# Fitting a nanobody to a RelE family toxin

A glutamate stands near the start of a helix, just past a strand, on a type II toxin-antitoxin system RelE family toxin from Glycomycetaceae. This toxin is our target, and the site continues along a helical surface of leucines and charged residues.

Target sequence: MADDNNEVGQWRVEVSKRVEKQIGSLDKSERRRVLLALDRLSREPRPDGVRKLAGRDNEWRIRVGRCRIIYEIHDGRLVVIVLDILSRDKAYKRR

Starting nanobody (VHH): QVQLQESGGGLVQAGGSLRLSCAASGTGFRVLIMGWYRQAPGKEREFVATIDAELNPNYADSVKGRFTISRDNAKNTVYLQMNSLKPEDTAVYYCAVFVLIPGPISTIQEYWGQGTQVTVSS

Predicted structure:
């Protein structure tokens, strides 16, 4: 029974150990933005600006600062599964 | 299990001040973001302020300069100091915490308090 006097957010966000490590390796400002974005996904998994990635089943992307969050939406389970946190190409711009 | 206890609401005259508190208790989680949202009758719940574990705040434009969010990491408690209150600040204020629950696959989950009424009379 999940009845503990608190309302629980509608969507659960799952992260693997690899993704946890990706989040931890971000600088403070990027990590803050990513965590705020994951919080928003827990309330609305299809926010404005979301893109469904072509050629892939159930892969969605949002941009967050210099990062992109790639994730799955599982409506029947009310779960967002974070697949990857990709940095924007700072290295690409500095070449 | 996360339990949230809010306090500090009430009735105040315009121009007055209130301080809201919310304590997150329980075990088996780490609090990432704490914040405050509000909902006036007939309106959607709206963002007021958040603060991360590194004490970086974020505010809605409508409250900047008037409200100050702070957080005591040792007590897992978030505070909202509300100054220069206006009648449009009248709402139920909800504490929200975004927590990490560690495991083989970690879960990040948002928890909400029951809300506390803030009423600002003109």
């Amino acid at each position: 029974m999940a009845d503990d006097n608190n309302e629980v957010g509608q969507w659960r966000v799952e992260v693997s150990k690899r993704v946890e490590k990706q989040i931890g390796s971000l600088d403070k400002s990027e990590r803050r933005r990513v965590l705020l974005a994951l919080d928003r996904l827990s309330r609305e998994p299809r926010p404005d600006g979301v893109r469904k990635l072509a050629g892939r089943d159930n892969e969605w992307r949002i941009r967050v600062g210099r990062c992109r969050i790639i994730y799955e939406i599982h409506d029947g389970r009310l779960v967002v599964i974070v697949l990857d946190i990709l940095s924007r190409d700072k290295a690409y711009k500095r070449r | 299990q996360v339990q949230l206890q809010e306090s500090g609401g009430g009735l105040v005259q315009a121009g007055g001040s209130l301080r809201l508190s919310c304590a997150a208790s329980g075990t088996g989680f780490r609090v990432l973001i704490m914040g405050w949202y509000r909902q006036a009758p007939g309106k959607e719940r709206e963002f007021v302020a958040t603060i991360d574990a590194e004490l970086n705040p974020n505010y809605a434009d409508s409250v900047k300069g008037r409200f100050t969010i702070s957080r005591d990491n040792a007590k897992n408690t978030v505070y909202l100091q509300m100054n220069s209150l206006k009648p449009e600040d009248t709402a139920v204020y909800y504490c929200a915490v975004f927590v990490l629950i560690p495991g083989p696959i970690s879960t990040i989950q948002e928890y909400w308090g029951q809300g506390t009424q803030v009423t600002v009379s003109s």

All structures and outcomes here come from computation, not from experiment.

Numbering runs sequentially along each chain, without an antibody scheme. Target residues are always identified as such, and all others belong to the nanobody, whose binding loops are CDR1, CDR2 and CDR3. Each mutant is made from, and compared with, the incumbent: the best design so far.

## CDR3 beside the target's strand

If a mutant combined glycine 103 to proline, isoleucine 105 to leucine and serine 106 to asparagine, would it lose its modelled grip on the target?

Prediction: Yes, its grip would loosen greatly. In the incumbent, Gly103 grazes target Lys17 and Ile105 rests against target Glu14. Ser106 pairs its backbone with target Val15 and hydrogen-bonds to target Glu20, the glutamate on the helix. The mutant cannot be placed reliably, and the blame cannot be divided among its mutations. The starting design stays.

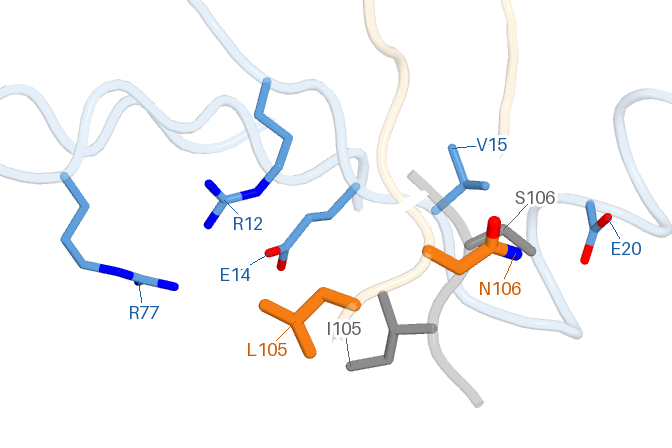
Serine 106 to asparagine and isoleucine 105 to leucine, laid onto the earlier pose, with old side chains gray, new ones orange, and target residues including Glu14, Val15 and Glu20 blue. The close-ups each come from a single predicted structure, whose polar contacts are dashed; the text goes by what most predictions agree on, which may be fewer bonds.

If serine 106 to leucine were adopted alone, would it be worth keeping for binding purposes?

Prediction: No, binding declines steeply, and no dependable pose emerges. Leucine is bulkier than serine and has no hydroxyl to offer target Glu20, so it may both crowd the backbone pairing and leave the carboxylate short of a partner. Ser106 remains.

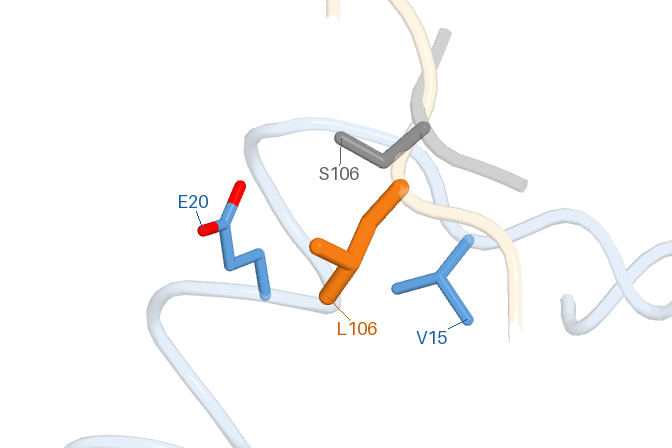
Serine 106 to leucine beside target Val15 and Glu20.

## CDR2 and the basic patch

Which word fits the expected binding after glutamate 54 to aspartate in CDR2: stronger or weaker?

Prediction: Stronger. Both acids lie against target Lys28 and form a salt bridge with target Arg31, while over in CDR3, Ile108 gains contact with target Val15. The shorter side chain may let the nanobody settle more comfortably, though the unchanged local contacts do not explain the gain. This mutant becomes the incumbent.

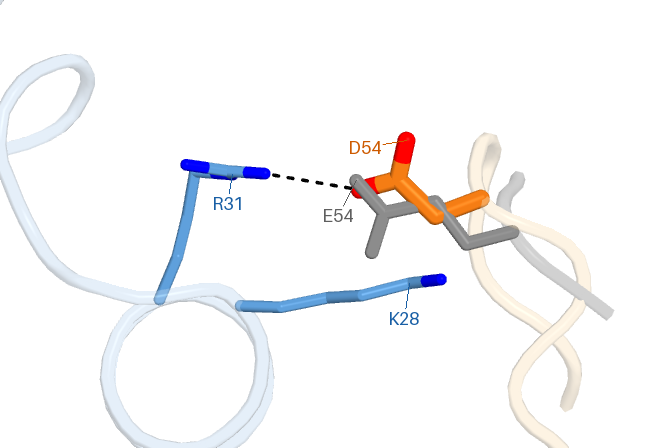
Glutamate 54 to aspartate beside target Lys28 and Arg31.

## Along CDR3 toward the framework

Is a mutant with isoleucine 105 to methionine, glutamine 109 to histidine and glutamate 110 to asparagine predicted to bind more strongly?

Prediction: Yes, it appears to bind more strongly. Met105 extends the old contact with target Glu14 to target Val15 and Ser16. His109 finds no lasting partner, whereas glutamine touches target Val8 and Arg12 and bonds to the backbone of target Gly9. Asn110 gives up a backbone bond to target Gly9 and a salt bridge to target Arg43, but replaces a like-charge approach to target Asp39 with a hydrogen bond.

The pose shifts, and Asp52 now forms a salt bridge with target Arg31. Broader packing and reduced repulsion plausibly outweigh the losses, though no mutation earns individual credit. All three carry forward.

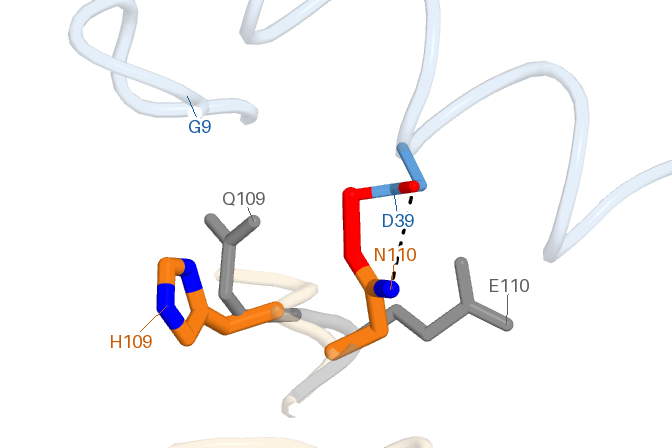
Glutamate 110 to asparagine and glutamine 109 to histidine near target Gly9 and Asp39, with the old binder laid onto the new pose.

## CDR1 and CDR2 on the helical face

How does leucine 32 to phenylalanine in CDR1 change binding?

Prediction: It erodes binding severely. Either side chain touches target Leu35, but elsewhere Ile33 loses target Arg32, Ile108 loses target Leu38 and Trp112 loses target Leu36. The larger, rigid ring may prop the surfaces apart. Leu32 stays.

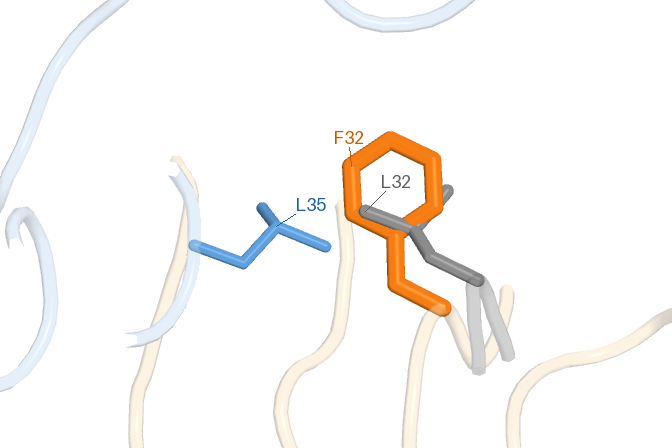
Leucine 32 to phenylalanine beside target Leu35.

If the threonine 50 to asparagine mutant were made, would it lose its modelled grip?

Prediction: Yes, its grip would loosen sharply. In CDR2, Thr50 leans on target Arg32, whereas Asn50 hydrogen-bonds to it. The nanobody shifts: Ile33 and Phe47 leave that arginine, and Asp54 replaces Asp52 as the partner of target Arg31. The new bond seems poor compensation for the packing lost around the arginine's long side chain. Thr50 is retained.

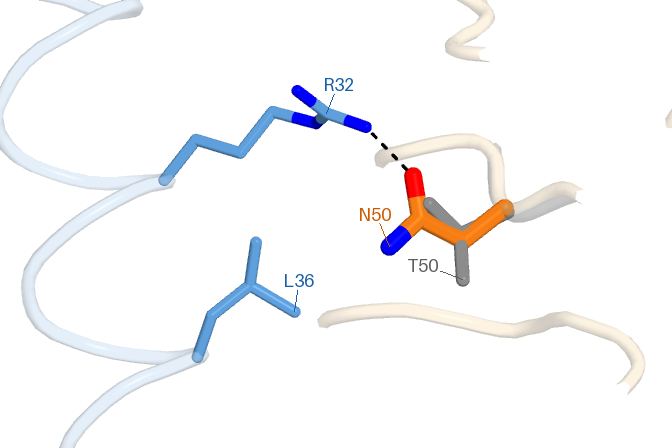
Threonine 50 to asparagine near target Arg32 and Leu36, with the old binder laid onto the new pose.

## Around target Glu20 and Leu35

If serine 106 to arginine were adopted in CDR3, would it be worth keeping?

Prediction: No, binding declines with it. Arg106 keeps the backbone bond to target Val15, lies along target Val15, Ser16 and Lys17, and forms a salt bridge with target Glu20. However, the pose moves and Met105 loses target Val15 and Ser16. Accommodating so long a side chain apparently costs more than the charge pair returns, and serine stays.

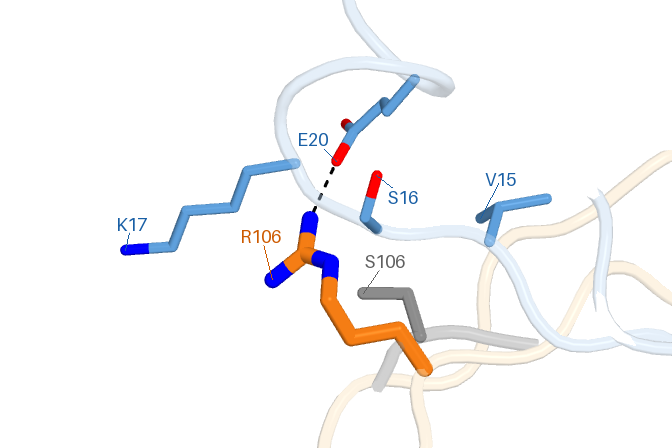
Serine 106 to arginine beside target Val15, Ser16, Lys17 and Glu20.

Which word describes the expected binding after leucine 100 to arginine in CDR3: stronger or weaker?

Prediction: Weaker, by a wide margin. Leu100 rests against target Glu20, so a positive charge looks attractive, yet the mutant yields no trustworthy pose. Arginine may be too long or too polar here, but there are no new contacts to check that against. Leucine remains.

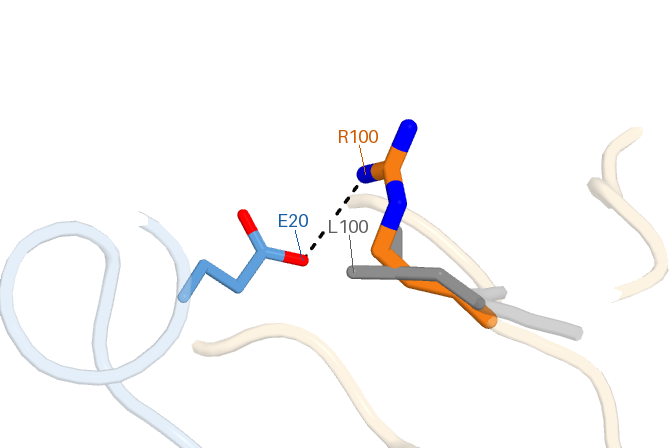
Leucine 100 to arginine beside target Glu20.

Is the leucine 32 to isoleucine mutant predicted to bind more strongly?

Prediction: No, it appears comparable. Ile32 preserves the CDR1 contact with target Leu35, although Trp112 loses its contacts with target Leu36 and Asp39. Set beside phenylalanine, this suggests that the position tolerates different branching better than added bulk. The incumbent is unchanged.

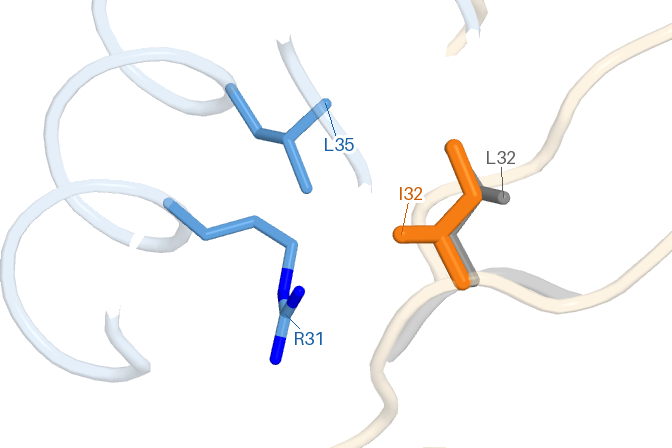
Leucine 32 to isoleucine near target Arg31 and Leu35.

Briefly, how does serine 106 to leucine change binding in the present incumbent?

Prediction: It erodes binding drastically. Serine's bonds to target Val15 and Glu20 again give way to a complex too uncertain to interpret. The same result in two backgrounds points to a local need for a small, polar side chain. The mutation is dropped.

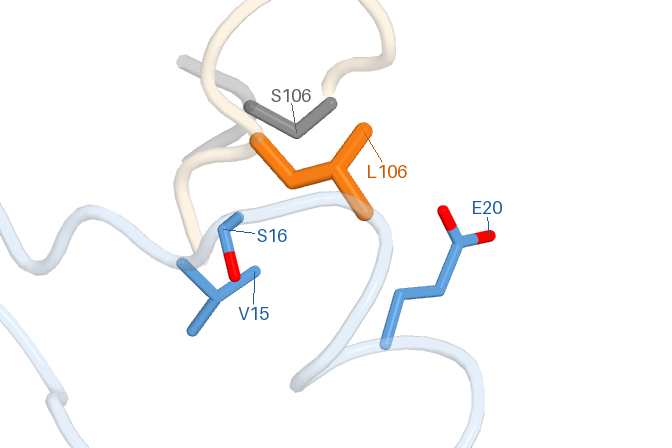
Serine 106 to leucine beside target Val15, Ser16 and Glu20.

If the leucine 100 to tyrosine mutant were made, would it lose its modelled grip?

Prediction: Yes, its grip would loosen greatly. Tyr100 turns the packing against target Glu20 into a hydrogen bond, but the nanobody moves. Ile33 slides toward target Leu36 and Asp39, both it and Phe47 leave target Arg32, and Leu32 leaves target Leu35. As with arginine, a larger polar residue seems to fit poorly, so Leu100 stays.

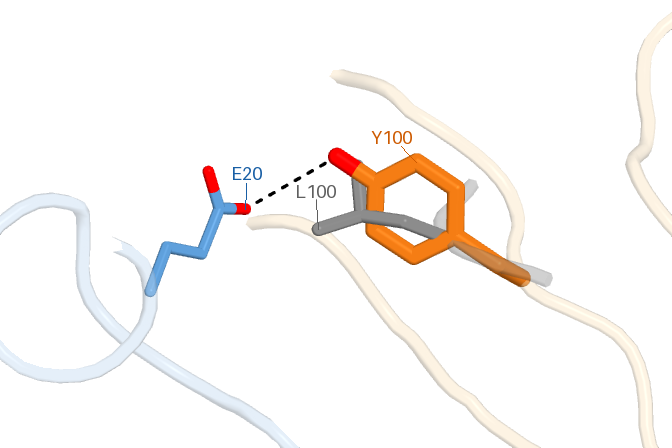
Leucine 100 to tyrosine beside target Glu20.

## The strand-facing side chains and CDR2

If methionine 105 to arginine, serine 106 to tyrosine and threonine 107 to glutamate were adopted together, would they be worth keeping?

Prediction: No, binding declines steeply. Arg105 forms a salt bridge with target Glu14 but approaches target Arg77, while Glu107 pairs with target Arg12 but approaches target Glu14. Both cover less of the strand than their predecessors. Tyr106 keeps the backbone pairing and loses the hydrogen bond to target Glu20. On this surface of mixed charges, repulsion may offset each attraction, although tyrosine could also be responsible. None is kept.

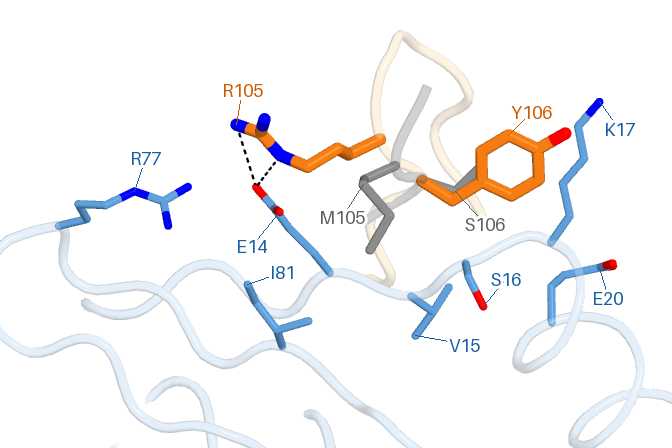
Serine 106 to tyrosine and methionine 105 to arginine among target residues including Glu14, Val15, Glu20 and Arg77.

For asparagine 56 to tryptophan and proline 57 to tryptophan in CDR2, together with methionine 105 to glutamine, is the expected binding stronger or weaker?

Prediction: Much weaker. Trp56 adds target Arg32 to the existing contact with target Lys28, and Trp57, like proline, only skims the surface. Meanwhile Ile33 and Phe47 lose target Arg32, Asp52 loses its salt bridge, and Gln105 merely brushes the strand that methionine covers. Crowding in CDR2, thinner packing in CDR3, or both may be at work. The incumbent stands.

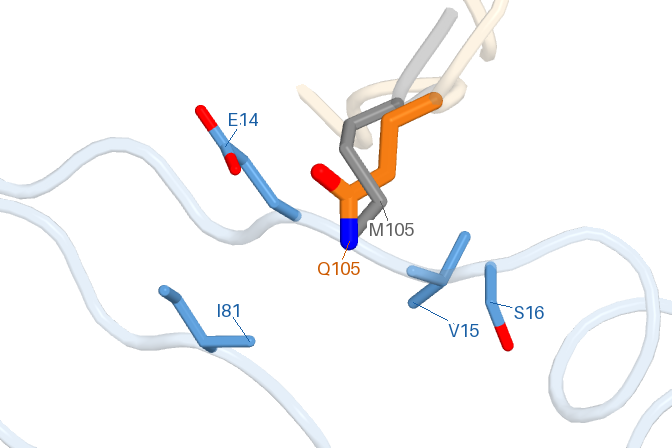
Methionine 105 to glutamine near target Glu14, Val15, Ser16 and Ile81.

Is a mutant with asparagine 58 to threonine, methionine 105 to serine and threonine 107 to lysine predicted to bind more strongly?

Prediction: No, it appears to bind far more weakly. In CDR2, Thr58 trades a hydrogen bond to target Ser29 for one to target Arg32. Ser105 scarcely reaches the strand, and Lys107 keeps target Arg12 but loses target Val13 and Glu14. Ile108 and Trp112 also lose contacts with the target's leucines. Reduced packing is a plausible cause, though no single mutation is isolated. All are discarded.

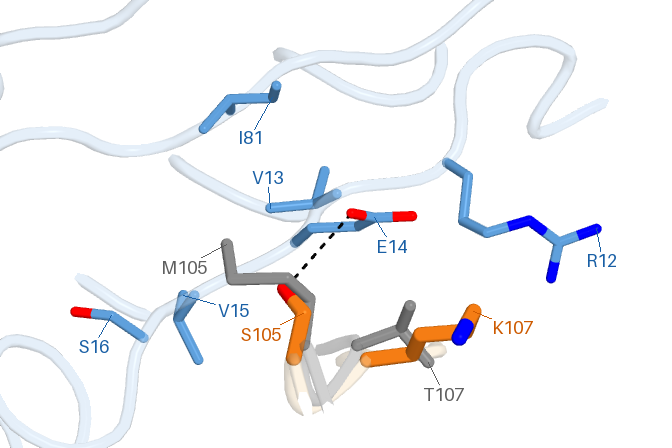
Methionine 105 to serine and threonine 107 to lysine along target Arg12 through Ser16.

## CDR1 beside the target's arginines

How does isoleucine 33 to aspartate change binding?

Prediction: It boosts binding. Ile33 lies against target Arg32 and Leu35. Asp33 keeps the leucine contact and forms a salt bridge with target Arg31. An acid seems well suited to this border between basic and hydrophobic surfaces, even though Leu32 and Ile108 lose target Leu35 and Asn110 loses its hydrogen bond to target Asp39. This mutant becomes the incumbent.

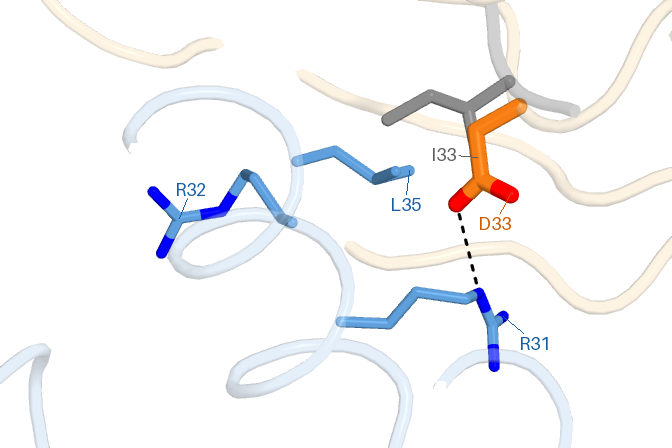
Isoleucine 33 to aspartate beside target Arg31, Arg32 and Leu35.

## Across CDR2 and CDR3

If a mutant combined asparagine 58 to leucine, threonine 107 to isoleucine and histidine 109 to glutamine, would it lose its modelled grip?

Prediction: No, its grip would tighten. Leu58 gives up the hydrogen bond to target Ser29 and nestles against target Lys28, Ser29 and Arg32, plausibly using the hydrocarbon stems of the basic residues. Ile107 touches target Arg12, as threonine does. The restored Gln109 settles against target Val8, which histidine only grazes. Tyr111 also reaches that valine, and Ile108 regains target Leu35. The mutations share the credit and are all kept.

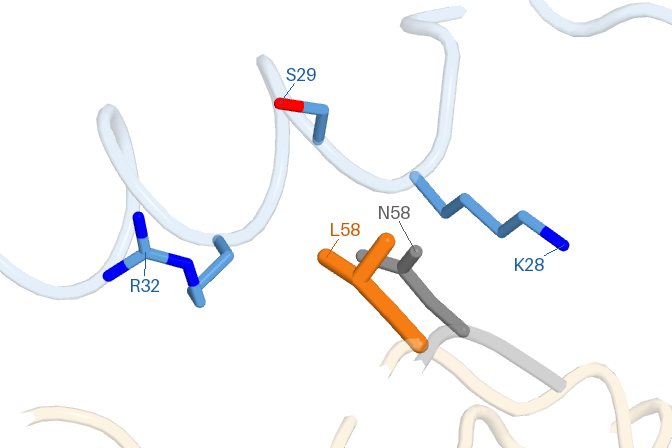
Asparagine 58 to leucine beside target Lys28, Ser29 and Arg32.

## The whole interface

This last mutant is the best design overall, with a confidently modelled interface and far better predicted binding than the start. It differs from the starting nanobody by carrying Asp33, Asp54, Leu58, Met105, Ile107 and Asn110.

Final sequence: QVQLQESGGGLVQAGGSLRLSCAASGTGFRVLDMGWYRQAPGKEREFVATIDADLNPLYADSVKGRFTISRDNAKNTVYLQMNSLKPEDTAVYYCAVFVLIPGPMSIIQNYWGQGTQVTVSS

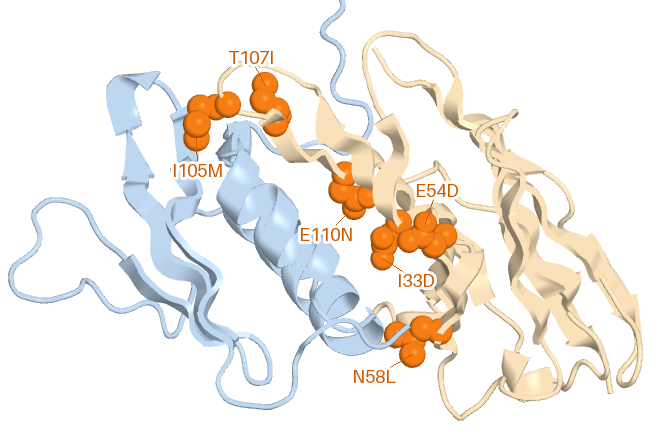
The final complex, with the target pale blue, the binder pale orange and side chains that differ from the start as orange spheres.

Along the target's strand, the predictions favor backbone pairing from Ser106 and Ile108 to target Val15 and Val13, flanked by a long, nonpolar Met105. Around target Glu20, they favor the small hydroxyl of Ser106 and the aliphatic Leu100, while Arg30 supplies a salt bridge from CDR1.

On the helical face, they favor short acids, Asp33 and Asp52, opposite target Arg31, and packing from Phe47, Thr50 and Leu58 around target Arg32. Tyr37, Phe98, Ile108 and Trp112 cover the target's leucines, and neutral Asn110 sits beside target Asp39. The support for Leu58, Met105, Ile107 and Asn110 comes only from combined mutations.

The predictions disfavor added bulk at binder positions 32, 100 and 106, and asparagine at 50. They also advise judging a new salt bridge or hydrogen bond by its surroundings, since several mutants gain one, lose packing elsewhere and are expected to bind more weakly.